A histidine stood out from a helix of the target, a glycoside hydrolase family protein from Pseudomonadota, where both interface helices of a 74-residue minibinder met it. All structures and binding outcomes described here were predicted by computer, and none came from an assay.

Target sequence: MNRDLLEHELIADEGLKLRVYKDTVGKHTIGVGRNLDRVGGGLSEAEQKALHLTTQQLINGHSITQPQALLLLDNDIDEAVRQALREFPWWSRLSDPRQRALVNMVFNMGMHTLLTFTQTLAYLKAGEFALAAVNLAKSKWASQVGARSQRICDMIRVG

Starting binder: MSERLRKIKEEAKEILWLGDFDPEKYSEEDVVELLKILRKAFFEYYGIEITPEAKEVFREAYDEVYEEKLRLLR

Predicted starting complex, target first:
């Protein structure tokens, strides 16, 4: 999977913010879409060590640097890829754009939500990419995220 | 219902609302499978133990989202 393309796509989709803000659903967010309200806390123990900051300091308004934001993004991509490999044995055989599309969805909605897209996932597993894209475009997720979903659906359809 | 179970229900409803299930096309077998996936996802990604109360909350969440999605189709 082309990691540089994925990073650029995620920065474009999520933005890069050096101070905490609330996302479209009210979650404390920093860097490139890092959700600080997630299960297990916002920063891991290792991340707090590397940044010399705690999750609470960020929530209280402490800024991060751009290199620190990119470190968090790198860790989030690693985790999303790990989850995709675990949940979707067929994911590694997808084309590069389709791999990136799925990881972008994991990044945006979480694996717990993506797993409920059972019809879309079945189409992807079967290699029915046009049907997968059409089905995904009908979801409430697609209407909620607008242009991001159009690009993701096109990546799935065209490959 | 405890505050934890209420939060679980609200999160489950949001997940199901965003998802791609079609209330006009899902059989009861499809619903049973969807609820199994939802329970697995909560255990794996939220660490929530599957209890009789938690199973009931997931079905309630499904039923409410089902009715809401069905109403919007009409």

That histidine was His112. The binder's first helix lay against it and the target's Thr113, Thr116, Lys140 and Trp141, while the second reached Leu115, Arg86 and Glu87. Between the helices, a binder loop hydrogen-bonded to the target around Thr118. Each mutant was built on, and compared with, the best design so far.

The first mutant, Ile15Ala, shortened a first-helix residue that rested against the target's His112, Thr113 and Thr116. Relative to the starting design, predicted binding improved, and the mutation was kept. Alanine still touched Thr113 and formed a backbone hydrogen bond with Thr116, while the binder's Phe42 settled against His112. A smaller side chain probably let the helices seat more closely.

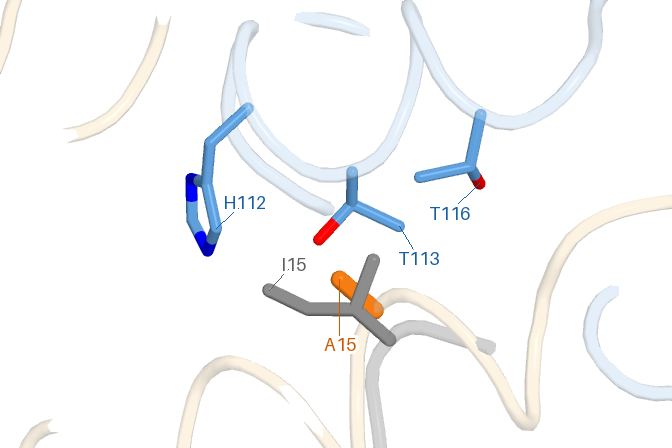
Ile15Ala beside the target's His112, Thr113 and Thr116, with the old side chain gray, the new one orange and target residues blue. In every panel, a dashed line is a polar contact in that particular model; the text goes by what most predictions agree on, which may be fewer bonds.

Ala41Glu put an acid on the second helix, where alanine had touched the target's His112. Owing to this mutation, the modelled complex weakened greatly. Glutamate formed a salt bridge with the target's Arg86 but also came close to its Glu87. Repulsion and crowding near His112 likely outweighed the attraction.

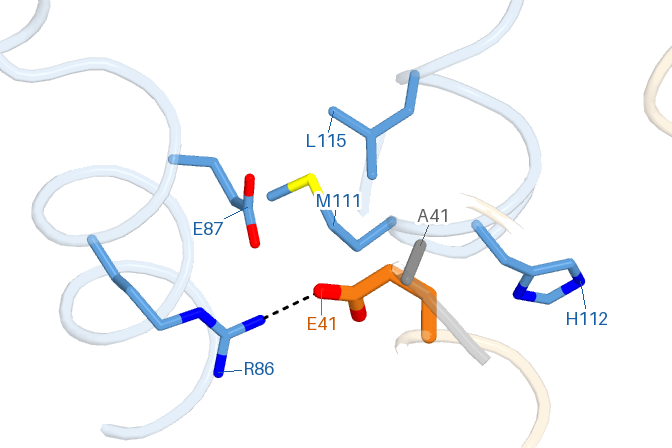
Ala41Glu with the target's Arg86, Glu87, His112 and Leu115.

Leu38Tyr enlarged a second-helix residue that only grazed the target's His112 and Thr116. In this binder, it reduced predicted binding. Tyrosine met the target's Leu115 and Thr116 and hydrogen-bonded to Thr118, displacing the binder's Tyr26 as that residue's partner. The whole binder shifted, suggesting that the ring did not fit the existing arrangement.

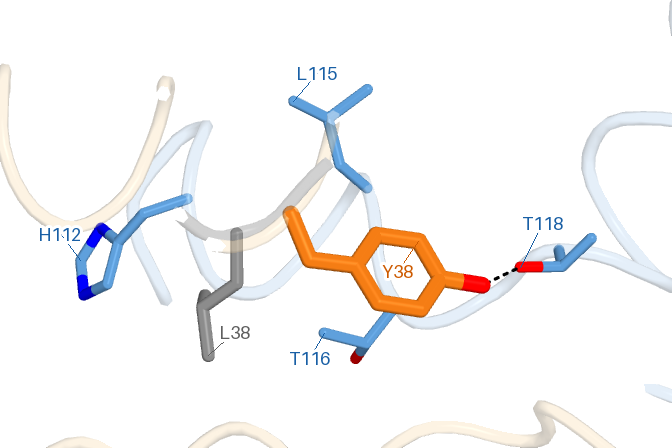
Leu38Tyr with the target's His112, Leu115, Thr116 and Thr118.

Next came Ile48Tyr, at a loop position that brushed the target's Val39. Against the best design so far, computed binding remained about the same, and isoleucine stayed. Tyrosine made equally little contact, so its added surface apparently went unused.

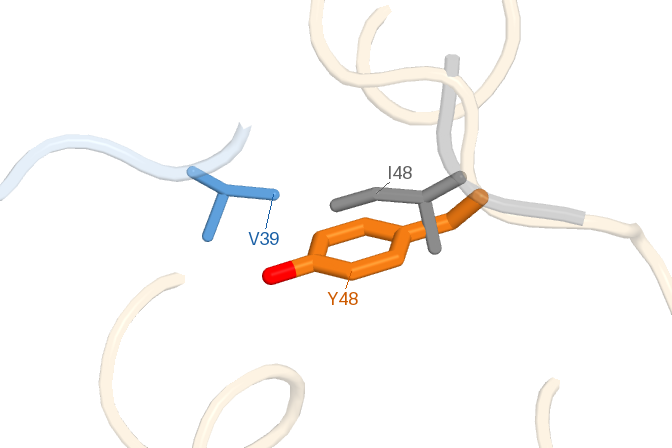
Ile48Tyr near the target's Val39.

Glu14Lys reversed the charge of a first-helix residue with no lasting target contact. With this mutation, the predicted complex weakened. Lysine found no partner either, and the contacts offered no clear explanation, although charge can act at a distance.

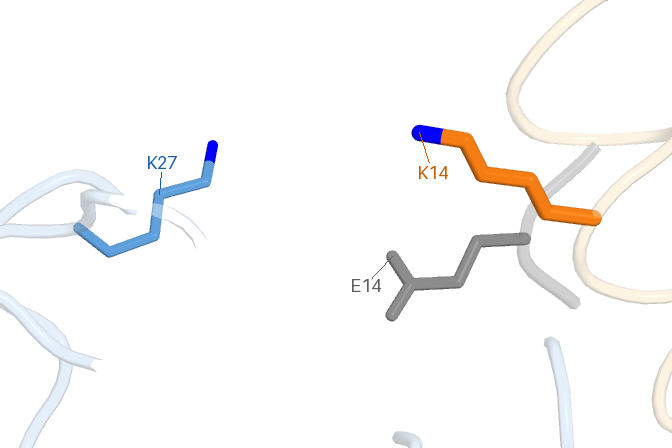
Glu14Lys near the target's Lys27.

Phe42Val removed the second-helix ring that now lay against the target's His112. It sharply reduced modelled binding. Valine hardly reached the histidine, and the binder's Glu44 lost its salt bridge with the target's Arg86. The ring probably supplied packing that a short, branched residue could not.

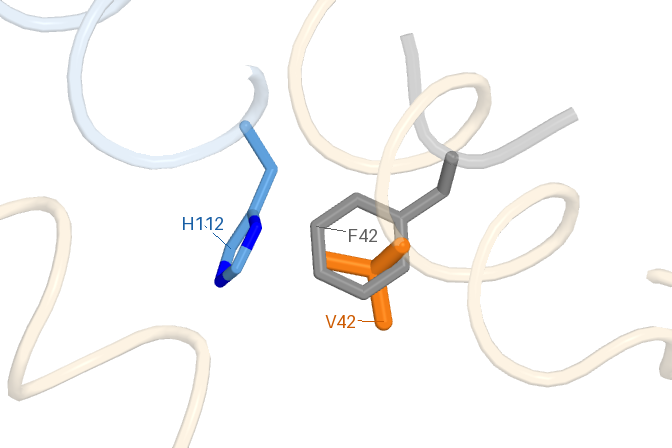
Phe42Val beside the target's His112.

In the Trp17Glu mutant, an acid replaced the first-helix tryptophan lying along the target's Lys140. Compared with the best design so far, predicted binding deteriorated. Glutamate made a salt bridge with the lysine, but exposed ion pairs compete with water, and the broad aromatic surface was likely worth more.

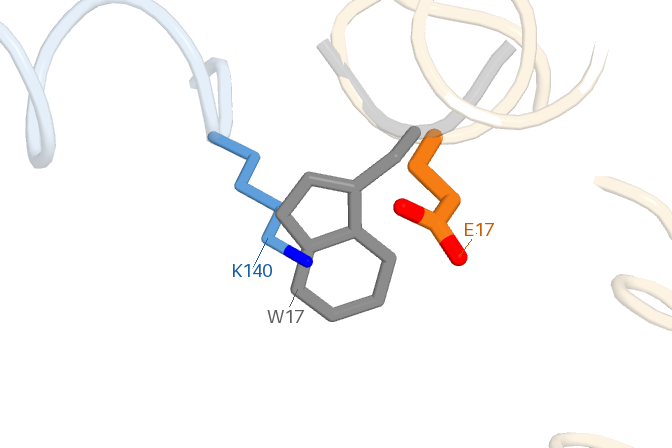
Trp17Glu beside the target's Lys140.

Leu34Lys introduced a charge where the second helix touched the target's Thr116. As a result, the computed complex became much weaker. Lysine kept that contact and took over the hydrogen bond to the target's Thr118 from the binder's Tyr26. That bond may have been poor repayment for partly burying a charge.

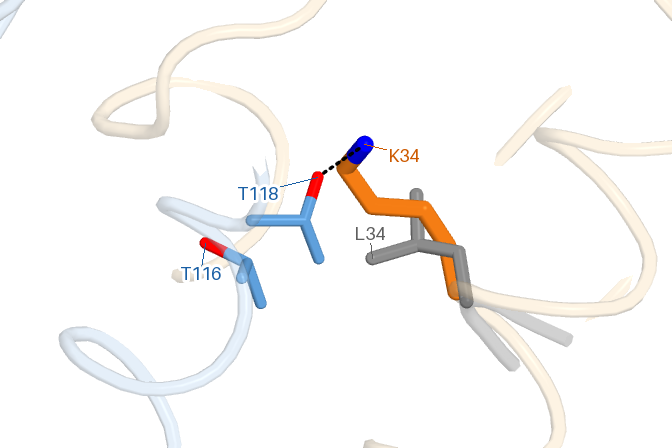
Leu34Lys with the target's Thr116 and Thr118.

Asp20Pro altered the loop residue that touched the target's Phe117 and hydrogen-bonded to the backbone from Thr118 to Thr120, as well as to the Thr120 and Asn135 side chains. The mutation lowered predicted binding. Proline rested against the target's Phe117 and Ser139 but made none of those bonds, whose loss was the likely cause.

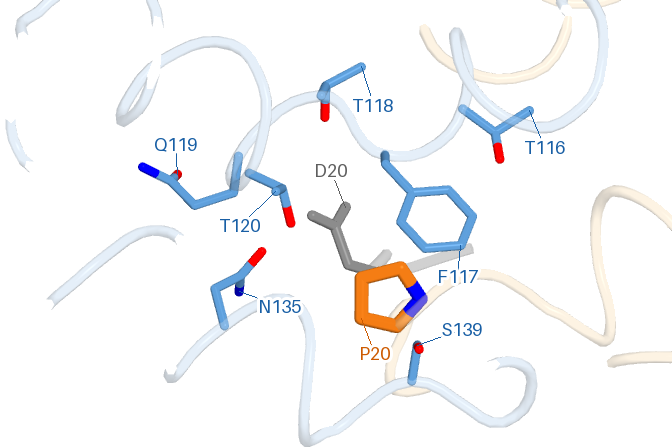
Asp20Pro with the target's Thr116 to Thr120, Asn135 and Ser139.

One residue along the loop, Phe21Asn replaced a ring in only glancing contact with the target's Thr116. Modelled binding fell below that of the best design so far. Asparagine made similarly faint contact, leaving the result without a direct explanation. The ring may have supported the binder's own loop.

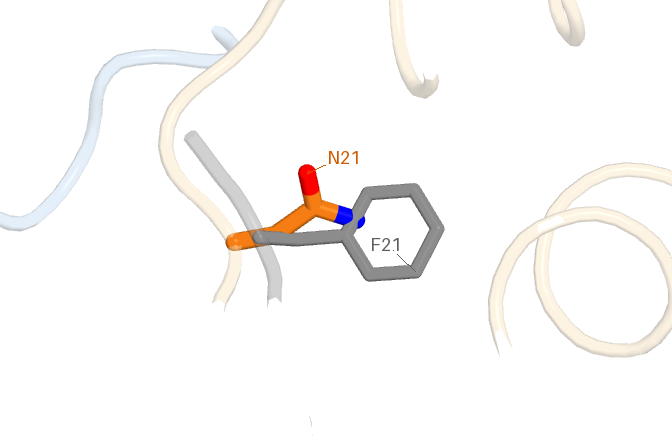
Phe21Asn, with no target residue close enough to be drawn.

Ala15Gln lengthened the residue that touched the target's Thr113 and bonded through the backbone with Thr116. Owing to this mutation, the predicted complex weakened markedly. Glutamine hydrogen-bonded to Thr113, but the binder moved and the Thr116 bond from this position disappeared. Since alanine also outdid isoleucine, space here was probably tight.

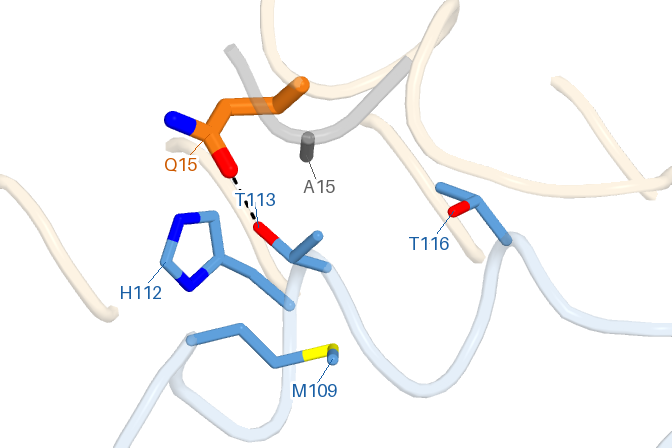
Ala15Gln with the target's Met109, His112, Thr113 and Thr116.

Tyr45His changed a second-helix ring that contacted the target's Gln83, Glu87 and Met111 and hydrogen-bonded to Glu87. In this binder, it reduced computed binding. Histidine kept the hydrogen bond but no longer packed against Glu87, suggesting that the larger ring's coverage mattered too.

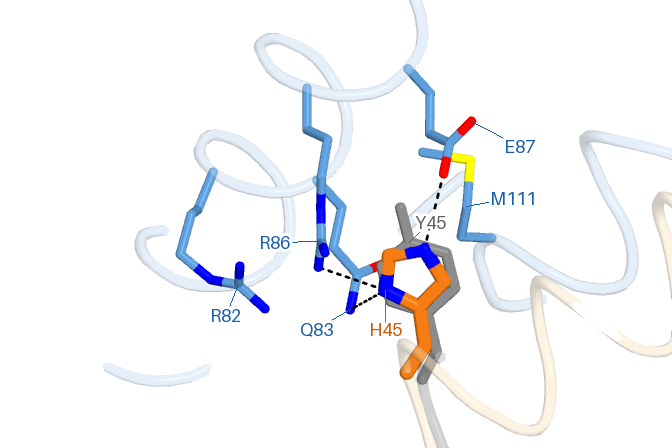
Tyr45His with the target's Gln83, Arg86, Glu87 and Met111.

Tyr45Pro replaced the same tyrosine, with the same partners. Relative to the best design so far, predicted binding deteriorated severely. Proline held no lasting target contact, and the binder's Tyr46 lost its packing against the target's His112. Besides removing the aromatic ring, proline may have distorted the helix.

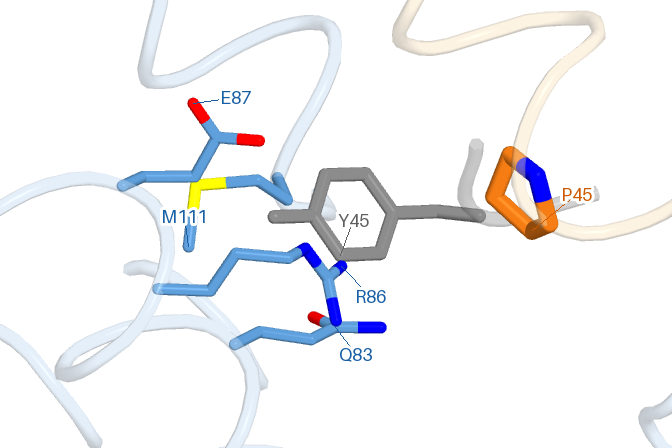
Tyr45Pro with the target's Gln83, Arg86, Glu87 and Met111.

Lys7Arg exchanged basic residues at a first-helix position without a consistent target partner. The modelled complex stayed about as strong as before, and lysine was retained. Arginine hydrogen-bonded to the backbone of the target's Asp37, but this peripheral bond seemed to add little.

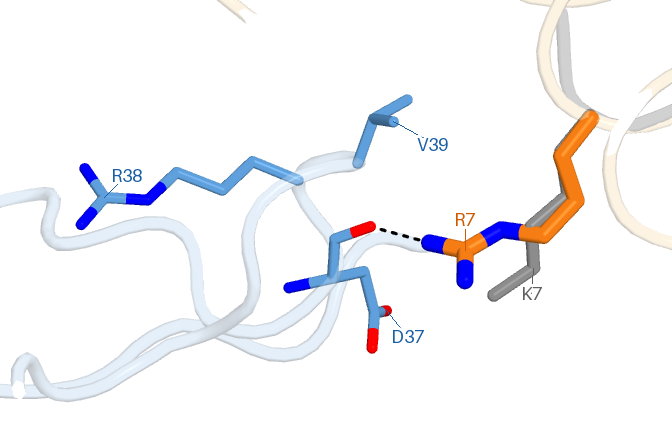
Lys7Arg near the target's Asp37, Arg38 and Val39.

Tyr46Met replaced a second-helix ring that touched the target's Val39 and His112 and hydrogen-bonded to the histidine. It boosted predicted binding and was carried forward. Methionine kept only the packing against His112. Elsewhere, the binder's Asp20 and Phe21 gained backbone hydrogen bonds with the target's Thr116, while its Tyr26, Leu34 and Ile37 lost contacts. The flexible side chain may have eased the fit, but similar rearrangements appeared in poorer mutants, so they could not alone explain the gain.

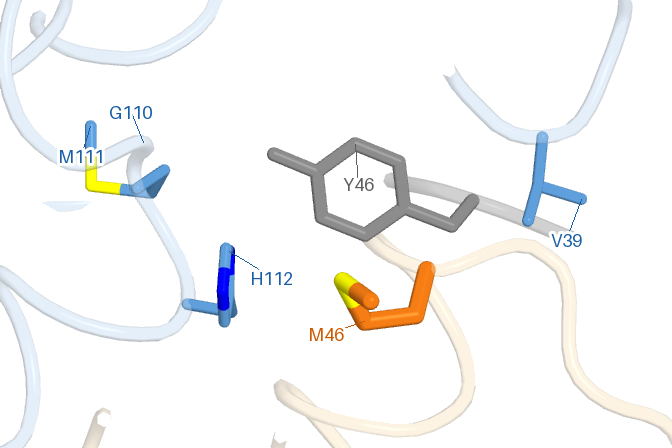
Tyr46Met with the target's Val39, Met111 and His112.

Glu44Tyr removed the second-helix acid that formed a salt bridge with the target's Arg86. Computed binding was essentially unchanged from the best design so far, which kept its glutamate. Tyrosine lay against the arginine and hydrogen-bonded to it, apparently an even trade.

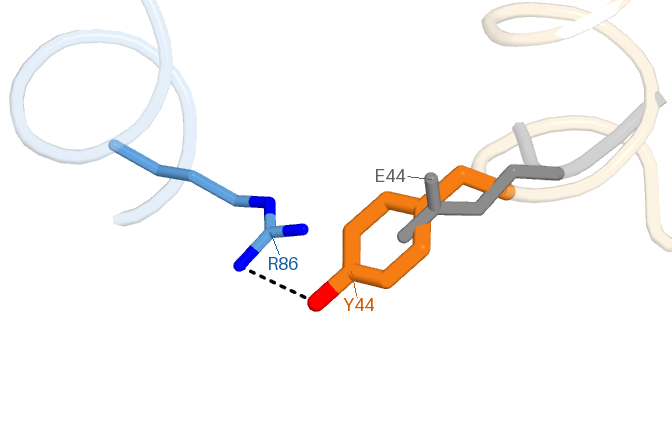
Glu44Tyr beside the target's Arg86.

The best design overall was Ile15Ala/Tyr46Met. It had a confidently modelled interface and was predicted to bind far better than the starting design.

Final binder: MSERLRKIKEEAKEALWLGDFDPEKYSEEDVVELLKILRKAFFEYMGIEITPEAKEVFREAYDEVYEEKLRLLR

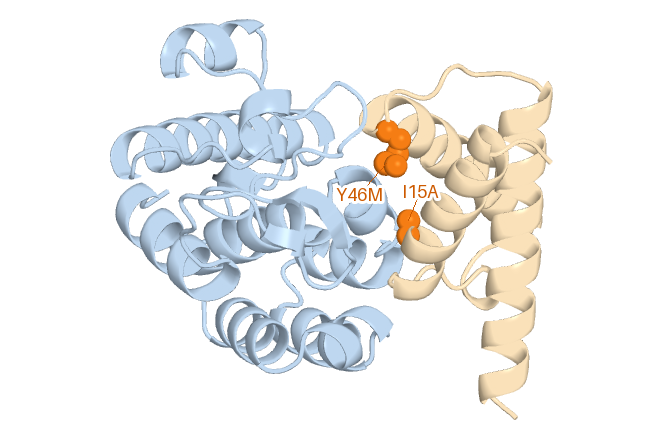
The final complex, with the target pale blue, the binder pale orange and the side chains that differ from the start as orange spheres.

For this target, the predictions favored a close, largely nonpolar fit around His112 and Thr116. That meant a small residue at binder position 15, phenylalanine at 42, methionine at 46, and leucine rather than lysine at 34 or tyrosine at 38. They also favored the binder's Asp20 for bonding to the target loop and helix around Thr118, with Phe21 beside it, and large rings at the flanks: Trp17 against the target's Lys140, and Tyr45 against its Gln83, Glu87 and Met111. Binder positions 7, 44 and 48 tolerated the replacements tried.

The predictions argued against bulk in tight spaces, proline at binder positions 20 and 45, lysine at 14, and an acid at 41 near the target's Glu87. A new hydrogen bond or salt bridge did not by itself improve predicted binding, and tended to do harm when it came with lost packing or a displaced binder.